# Mutating a nanobody against an Acaryochloris DUF1830 protein

## The starting design

The starting design was a nanobody (VHH) set against a DUF1830 domain-containing protein from Acaryochloris. All structures and binding changes here were computed by a model, not measured.

Target sequence: MSSASTGVLDRCPDITELPEKVRCCYVNEMQRTQIIRIVNIPHDFLERTVLPGDHLVFETYPDAELEVHTYEMASATLTAKIICDRLAIPTVSETTRMCALYKELNGG

Starting nanobody, numbered sequentially like the target: QVKLQQSGGGLVQPGGSLRLSCAASESVFGIISMGWYRQAPGNQRELVATITNRGYTSYADSVKGRFTISRDNAKNTVYLQMNNLEPGDTAVYYCNLAVIDDDDELYNYWGQGTQVTVSS

The two are predicted to dock like this:
């Protein structure tokens, strides 16, 4: 059963030394199309187009920098850099998700 | 439905202070930001101040150093402390609650508006 977890591997690998990603939401409150980019995390590149009034939900590291490039005619220029921790949103807990799934299976 | 109830406006002389309040009718999960906007007659509604889920604040340049946004989660209430008021601050002030749901859809809830008048 769980005997493989005894001894030297009695606990999970030390994942606490790795930064955890956060769920973020960016809202384009301008009336121009924007391109958002994360380039300061080499293995976790992001580039997306966000239309005026639209939003984007994504996951990244709290210290990632979100570059905001705003279109003016045919070209986009950098108009902001935002530390993604500023965009972090609440997450639904694992317990809450499991409770909802249980109700779905049993409440029917 | 969540309802936002505002209070605290009124008439004040230049240099005076007011504190606006905005109370939500119930606790809300998924809040990404709370904020205050204002609209003077003939103008578009403009952002005044925001406070994010993590407590980061942001202010319009015209109010920096004079206005302070804060919240009391136990009371489901957000506040705007307005000091050293100027005639240009005269407007209807609206509170806003931005919420992201489980399907990543963004919803905005608005208060009814509170008149602030700064008369010289």
């Amino acid at each position: 059963m769980s005997s493989a977890s005894t001894g030297v591997l009695d606990r999970c690998p030390d994942i606490t030394e790795l930064p955890e990603k956060v769920r973020c939401c960016y809202v384009n409150e301008m009336q121009r199309t924007q391109i958002i980019r994360i380039v300061n995390i080499p293995h976790d590149f992001l580039e997306r187009t966000v239309l005026p009034g639209d939003h984007l939900v994504f996951e990244t590291y709290p210290d990632a920098e979100l570059e905001v490039h705003t279109y003016e005619m045919a070209s986009a220029t950098l108009t902001a850099k935002i530390i993604c921790d500023r965009l972090a949103i609440p997450t639904v807990s694992e317990t809450t998700r499991m409770c909802a799934l249980y109700k779905e299976l049993n409440g029917g | 439905q969540v309802k936002l109830q505002q209070s605290g406006g009124g008439l004040v002389q230049p240099g005076g202070s007011l504190r606006l309040s905005c109370a939500a009718s119930e606790s809300v999960f998924g809040i990404i930001s709370m904020g205050w906007y204002r609209q003077a007659p003939g103008n578009q509604r403009e952002l005044v101040a925001t406070i994010t889920n993590r407590g980061y604040t942001s202010y319009a340049d015209s109010v920096k150093g004079r206005f302070t946004i804060s919240r009391d989660n136990a009371k489901n209430t957000v506040y705007l402390q307005m000091n050293n008021l100027e005639p240009g601050d005269t407007a209807v002030y609206y509170c806003n609650l931005a919420v992201i749901d489980d399907d990543d859809e963004l919803y905005n809830y608005w208060g009814q508006g509170t008149q602030v008048t700064v008369s010289s």

In CDR1, Phe29 lay on target Pro90, Thr91 and Val92, and Ile32 on target Cys25 and Ile89. In CDR2, Asn53 touched target Pro90, while Arg54 formed a salt bridge and Tyr56 a hydrogen bond with target Asp85. CDR3 covered the target's strands, with Ile100 on target Val57, Leu106 on target Val27 and His55, and Asp104 paired with target Arg23.

## Round 1: I100F

I100F in CDR3 sent computed binding sharply down and was dropped. Isoleucine had rested against target Val57 and Ile89, where a rigid ring may be too bulky, but the mutant gave no reliable pose to confirm this.

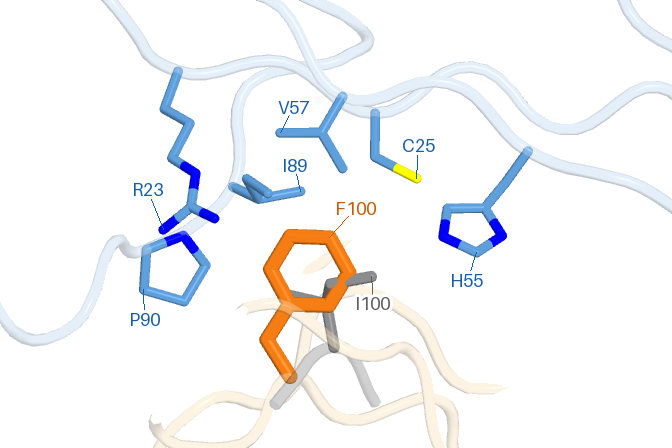
I100F near target Val57 and Ile89, with the old side chain gray, the new one orange and target residues blue. Each close-up shows one of several predicted models, with close polar atoms joined by dashes; the description keeps to bonds found in a majority of the models.

## Round 2: Y56W+D102Y+D104Q

Predicted affinity was lower with Y56W+D102Y+D104Q, so the start remained the running best. Glutamine lacks the charge that paired Asp104 with target Arg23, and tryptophan lacks the hydroxyl Tyr56 offered target Asp85; Asp102 had no steady partner. Either loss could matter, though the complex could not be placed with confidence.

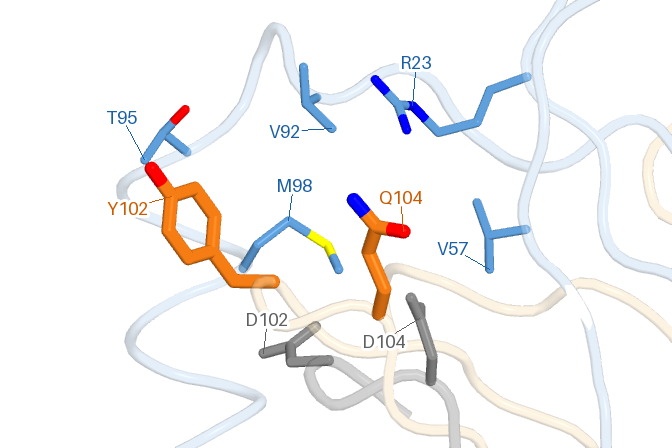
D104Q and D102Y, with target Arg23, Val57 and Val92.

## Round 3: R54S+E105Q+L106S

R54S+E105Q+L106S was computed to be strongly unfavorable and was discarded. Small serines replaced Arg54, the partner of target Asp85, and Leu106, which covered target Val27 and His55. Binder Glu105 had only grazed that histidine, making the serines the likelier cause, although the new pose was uncertain.

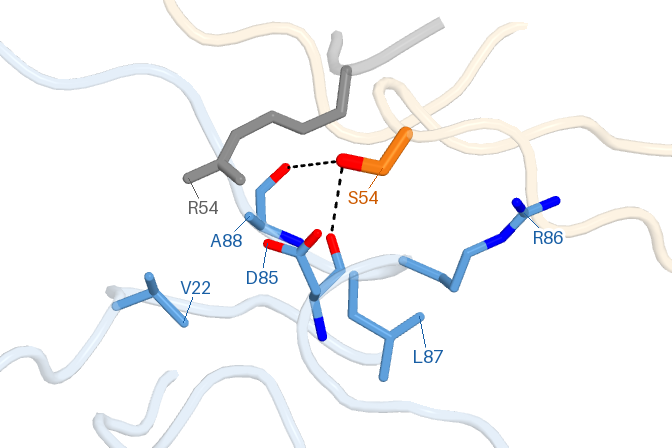
R54S, with target Asp85, Arg86 and Ala88.

## Round 4: N53D

N53D in CDR2 left computed binding essentially unchanged and was not kept. Aspartate, similar in shape to asparagine, still leaned on target Pro90, and its charge apparently added little.

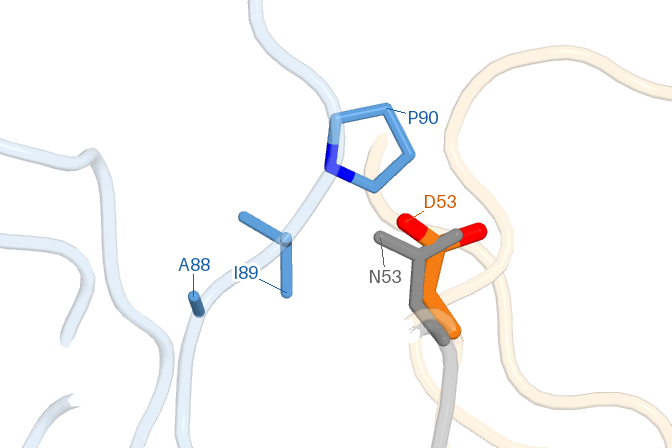
N53D beside target Ala88, Ile89 and Pro90.

## Round 5: T57W

Predicted affinity held about level with T57W in CDR2, and threonine stayed. A backbone hydrogen bond to target Arg86 gave way to a glancing touch, suggesting that little depended on this position.

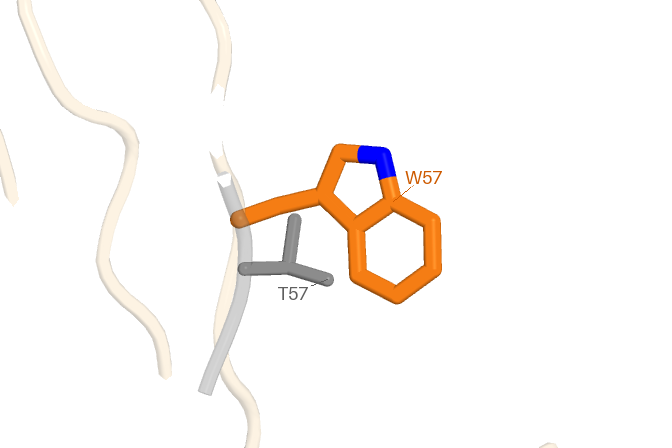
T57W, with no target residue near enough to draw.

## Round 6: N53Q+Y56T+D104F

N53Q+Y56T+D104F was expected to be a much weaker binder and was set aside. It lengthened the side chain by target Pro90, removed the ring on target Asp85 and Arg86, and took away the charge facing target Arg23. No dependable pose emerged to separate these effects.

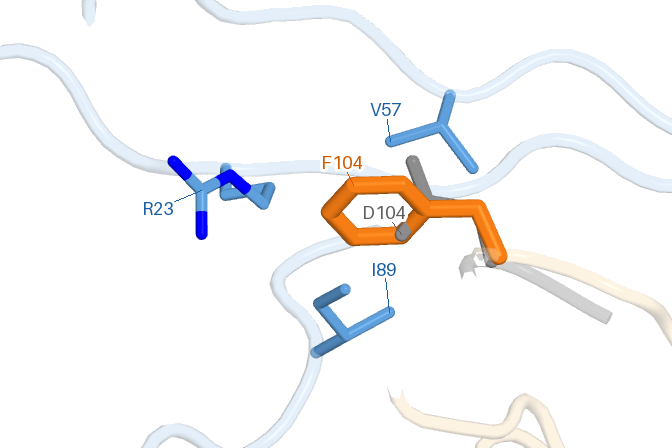
D104F, with target Arg23, Val57 and Ile89.

## Round 7: G30F+N53L+I100F

By the model, G30F+N53L+I100F was less likely to bind, so it was not adopted. Gly30 in CDR1 had skimmed target Pro90, which Asn53 also contacted. Phe100 may again have crowded target Val57 and Ile89, but the mutant's placement was unresolved.

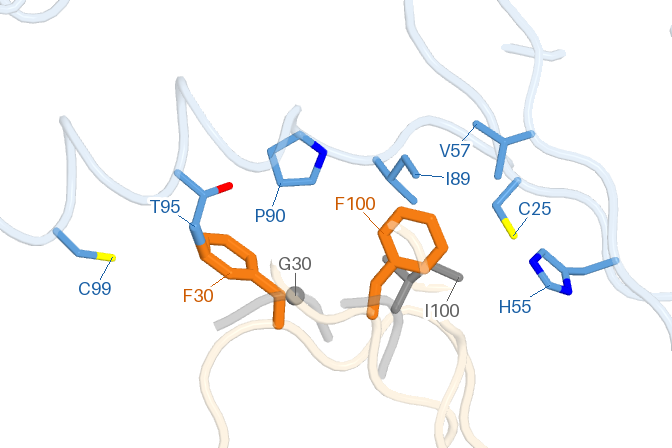
I100F and G30F, with target Val57, Ile89 and Pro90.

## Round 8: G30R+Y56I+T57Y

G30R+Y56I+T57Y was computed to be roughly neutral, and the running best stood. Binder Arg30 only brushed the target, Ile56 kept contact with target Arg86 but not Asp85, and Tyr57 had no steady contact. Meanwhile, binder Leu47 and Thr50 reached target Glu29, perhaps offsetting the lost hydrogen bonds.

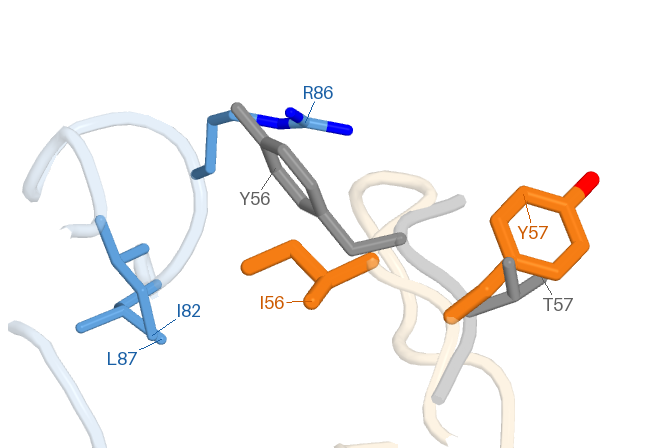
Y56I and T57Y near target Ile82, Arg86 and Leu87, with the old binder laid onto the new pose.

## Round 9: I31L+I32L+D104P

Computed binding went down with I31L+I32L+D104P, which was dropped. The leucines reshaped CDR1 side chains near target Pro90, Cys25 and Ile89. Proline has neither a charge for target Arg23 nor a backbone NH, and might disturb the backbone bond to target His55, though no trustworthy pose showed this.

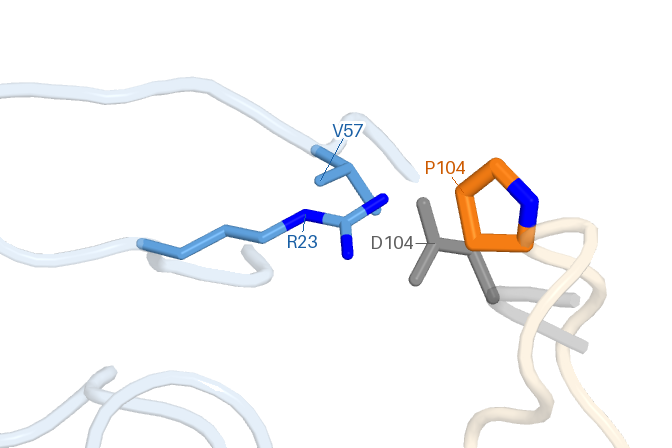
D104P, with target Arg23 and Val57.

## Round 10: N53F

N53F raised predicted affinity and became the running best. Where asparagine had met only target Pro90, phenylalanine spread across Ala88, Ile89 and Pro90. Covering this nonpolar loop with a ring plausibly outweighed the contact binder Ile100 lost with target Ile89.

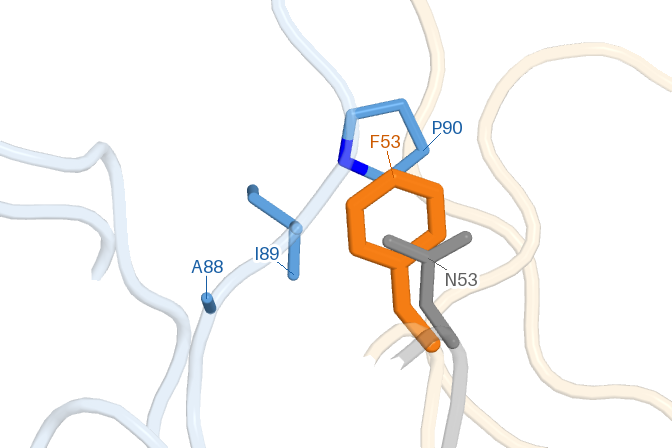
N53F beside target Ala88, Ile89 and Pro90.

## Round 11: F53S

F53S was computed to be unfavorable, so Phe53 stayed. Serine still touched target Pro90 and hydrogen-bonded to the backbone of target Ala88, but that bond apparently could not replace the ring's broader packing.

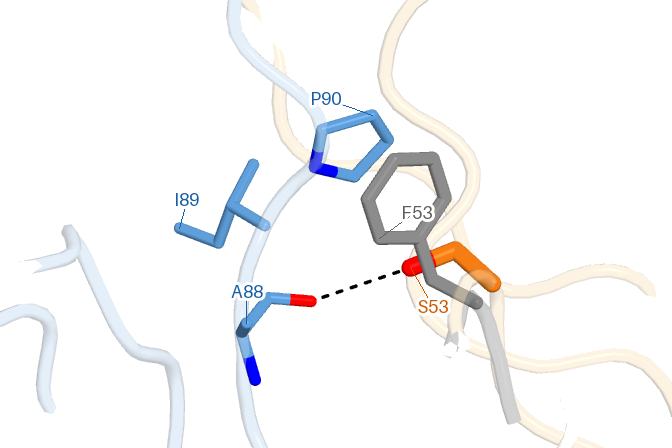
F53S, with target Ala88, Ile89 and Pro90.

## Round 12: T52A+F53L+L106I

Predicted affinity was far lower for T52A+F53L+L106I, and it was discarded. Position 52 in CDR2 remained marginal, but Leu53 held only target Pro90, and Ile106 let go of target Val27. Binder Tyr56 also parted from target Asp85. Thinner packing in both loops may explain the drop.

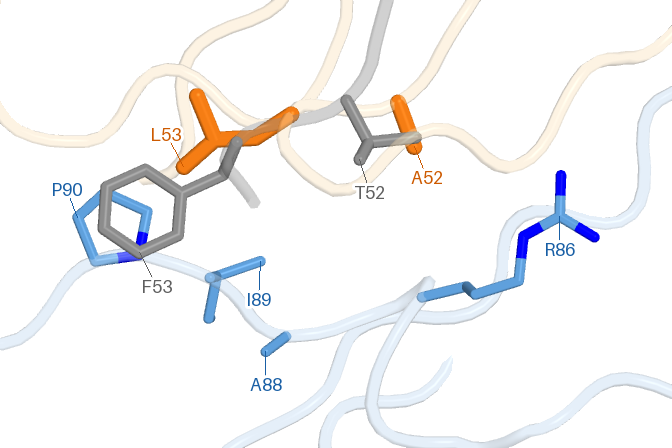
F53L and T52A, with target Arg86, Ala88, Ile89 and Pro90.

## Round 13: R54Y

With R54Y, computed binding fell steeply, leaving the running best unchanged. Tyrosine lay against target Ala88 and Ile89 but gave up the salt bridge to target Asp85. Binder Phe29 also came off target Pro90 and Val92, and Phe53 off target Ala88, so the cost may have extended beyond the charge.

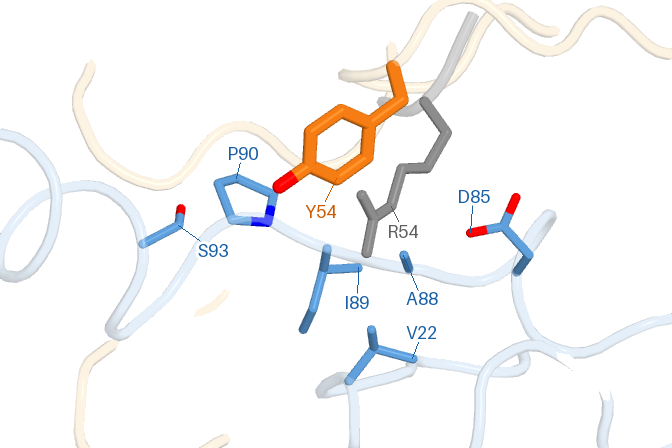
R54Y, with target Asp85, Ala88, Ile89 and Pro90.

## Round 14: F29H+I32V+S58N

F29H+I32V+S58N was expected to be a stronger binder and was carried forward. The pose shifted and CDR1 loosened: His29 merely grazed target Thr96, and Val32 kept only target Cys25. In CDR2, where Ser58 had lacked a steady partner, Asn58 hydrogen-bonded to target Glu29. Binder Thr50 did too, and framework Leu47 settled against the same glutamate.

This cluster may have repaid Phe53's reduced packing and Tyr56's lost bond to target Asp85, though the three mutations' shares were not separated.

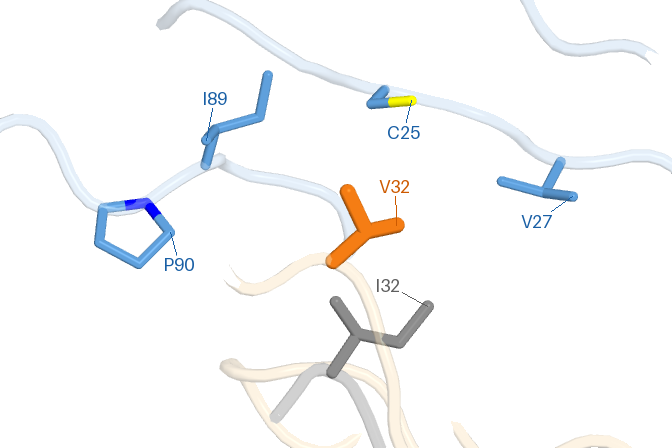
I32V, with target Cys25, Val27 and Ile89.

## Round 15: N58A

N58A made the design less likely to bind, by the model, and Asn58 was retained. Alanine's side chain cannot donate a hydrogen bond to target Glu29. The pose moved again, and binder Leu47's contact and Thr50's bond with that glutamate vanished, while Phe53 regained target Ala88 and Ile89. Asn58 therefore seemed to help hold the newer pose.

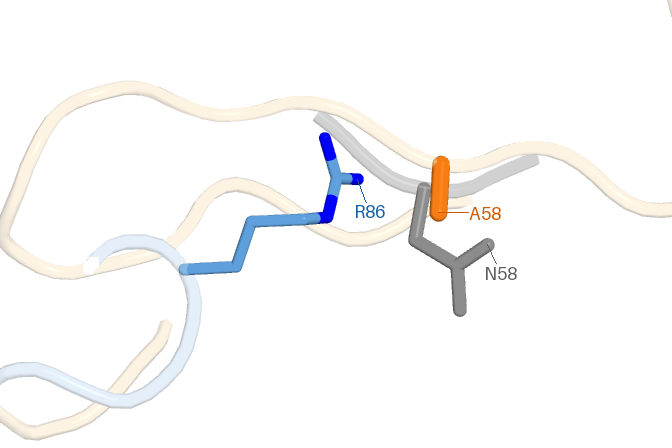
N58A near target Arg86, with the old binder laid onto the new pose.

## Round 16: R54Y+I100V+N108H

Computed binding went up with R54Y+I100V+N108H, the new running best. Tyr54 surrendered the salt bridge to target Asp85 and lay along target Arg86, Ala88 and Pro90. In CDR3, Val100 kept target Ile89 but left Val57, position 108 still had no steady contact, and Asp101 gained a backbone hydrogen bond to target Arg23.

R54Y alone had sharply lowered predicted affinity in round 13. The shifted pose may have suited tyrosine better, or the accompanying mutations may have compensated for it.

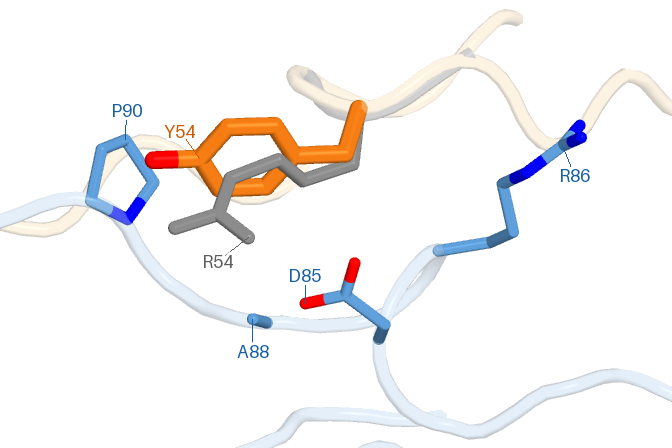
R54Y, with target Asp85, Arg86, Ala88 and Pro90.

## Round 17: F53G

F53G was computed to be highly unfavorable and was not kept. Glycine scarcely reached target Pro90, and binder Tyr56 lost its packing against target Arg86 and Leu87. The ring at 53 probably supported the surrounding CDR2 as well as covering the proline.

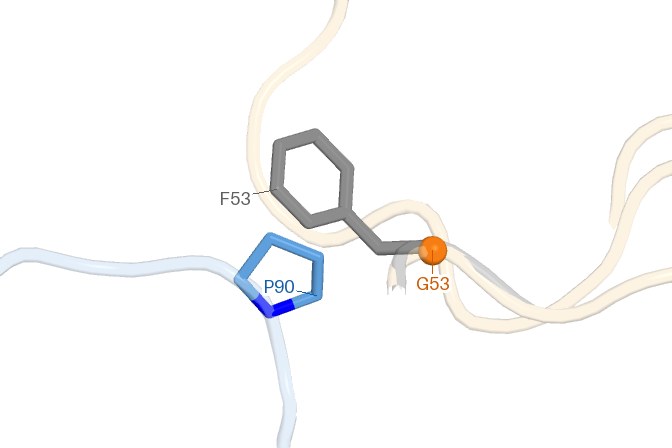
F53G beside target Pro90.

## The final design

The overall best came from round 16 and carried F29H+I32V+N53F+R54Y+S58N+I100V+N108H. Its predicted affinity was far higher than the start's, and its interface was modelled with confidence.

Final sequence: QVKLQQSGGGLVQPGGSLRLSCAASESVHGIVSMGWYRQAPGNQRELVATITFYGYTNYADSVKGRFTISRDNAKNTVYLQMNNLEPGDTAVYYCNLAVVDDDDELYHYWGQGTQVTVSS

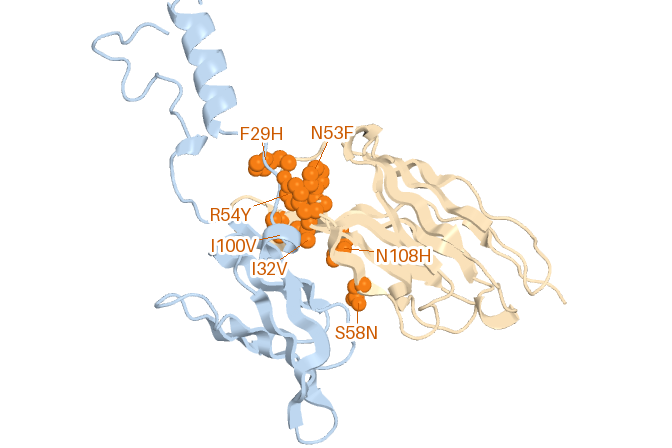
The final complex, with the target pale blue, the binder pale orange and side chains that differ from the start as orange spheres.

## What this target wants from a binder

The predictions favor an aromatic CDR2 surface over the target's Arg86–Pro90 stretch. Phenylalanine at binder position 53 has the clearest support, ahead of asparagine, serine and glycine. Beside it, Tyr56 covers target Ile82, Arg86 and Leu87. Position 54 depends on context: arginine suited the earlier pose, and tyrosine was favored only alongside other mutations.

They also favor hydrogen-bond donors for target Glu29, supplied by binder Asn58 and Thr50, with Leu47 packed nearby. Modest aliphatic side chains complete the surface: Val32 on target Cys25, Val100 on target Ile89, and Leu106 on target Val27 and His55. Acidic Asp104 complements target Arg23.

The predictions argue against phenylalanine at binder position 100, very small residues at 53 and alanine at 58. Every replacement of Asp104 or Leu106 also came with lower predicted affinity, although neither was mutated alone.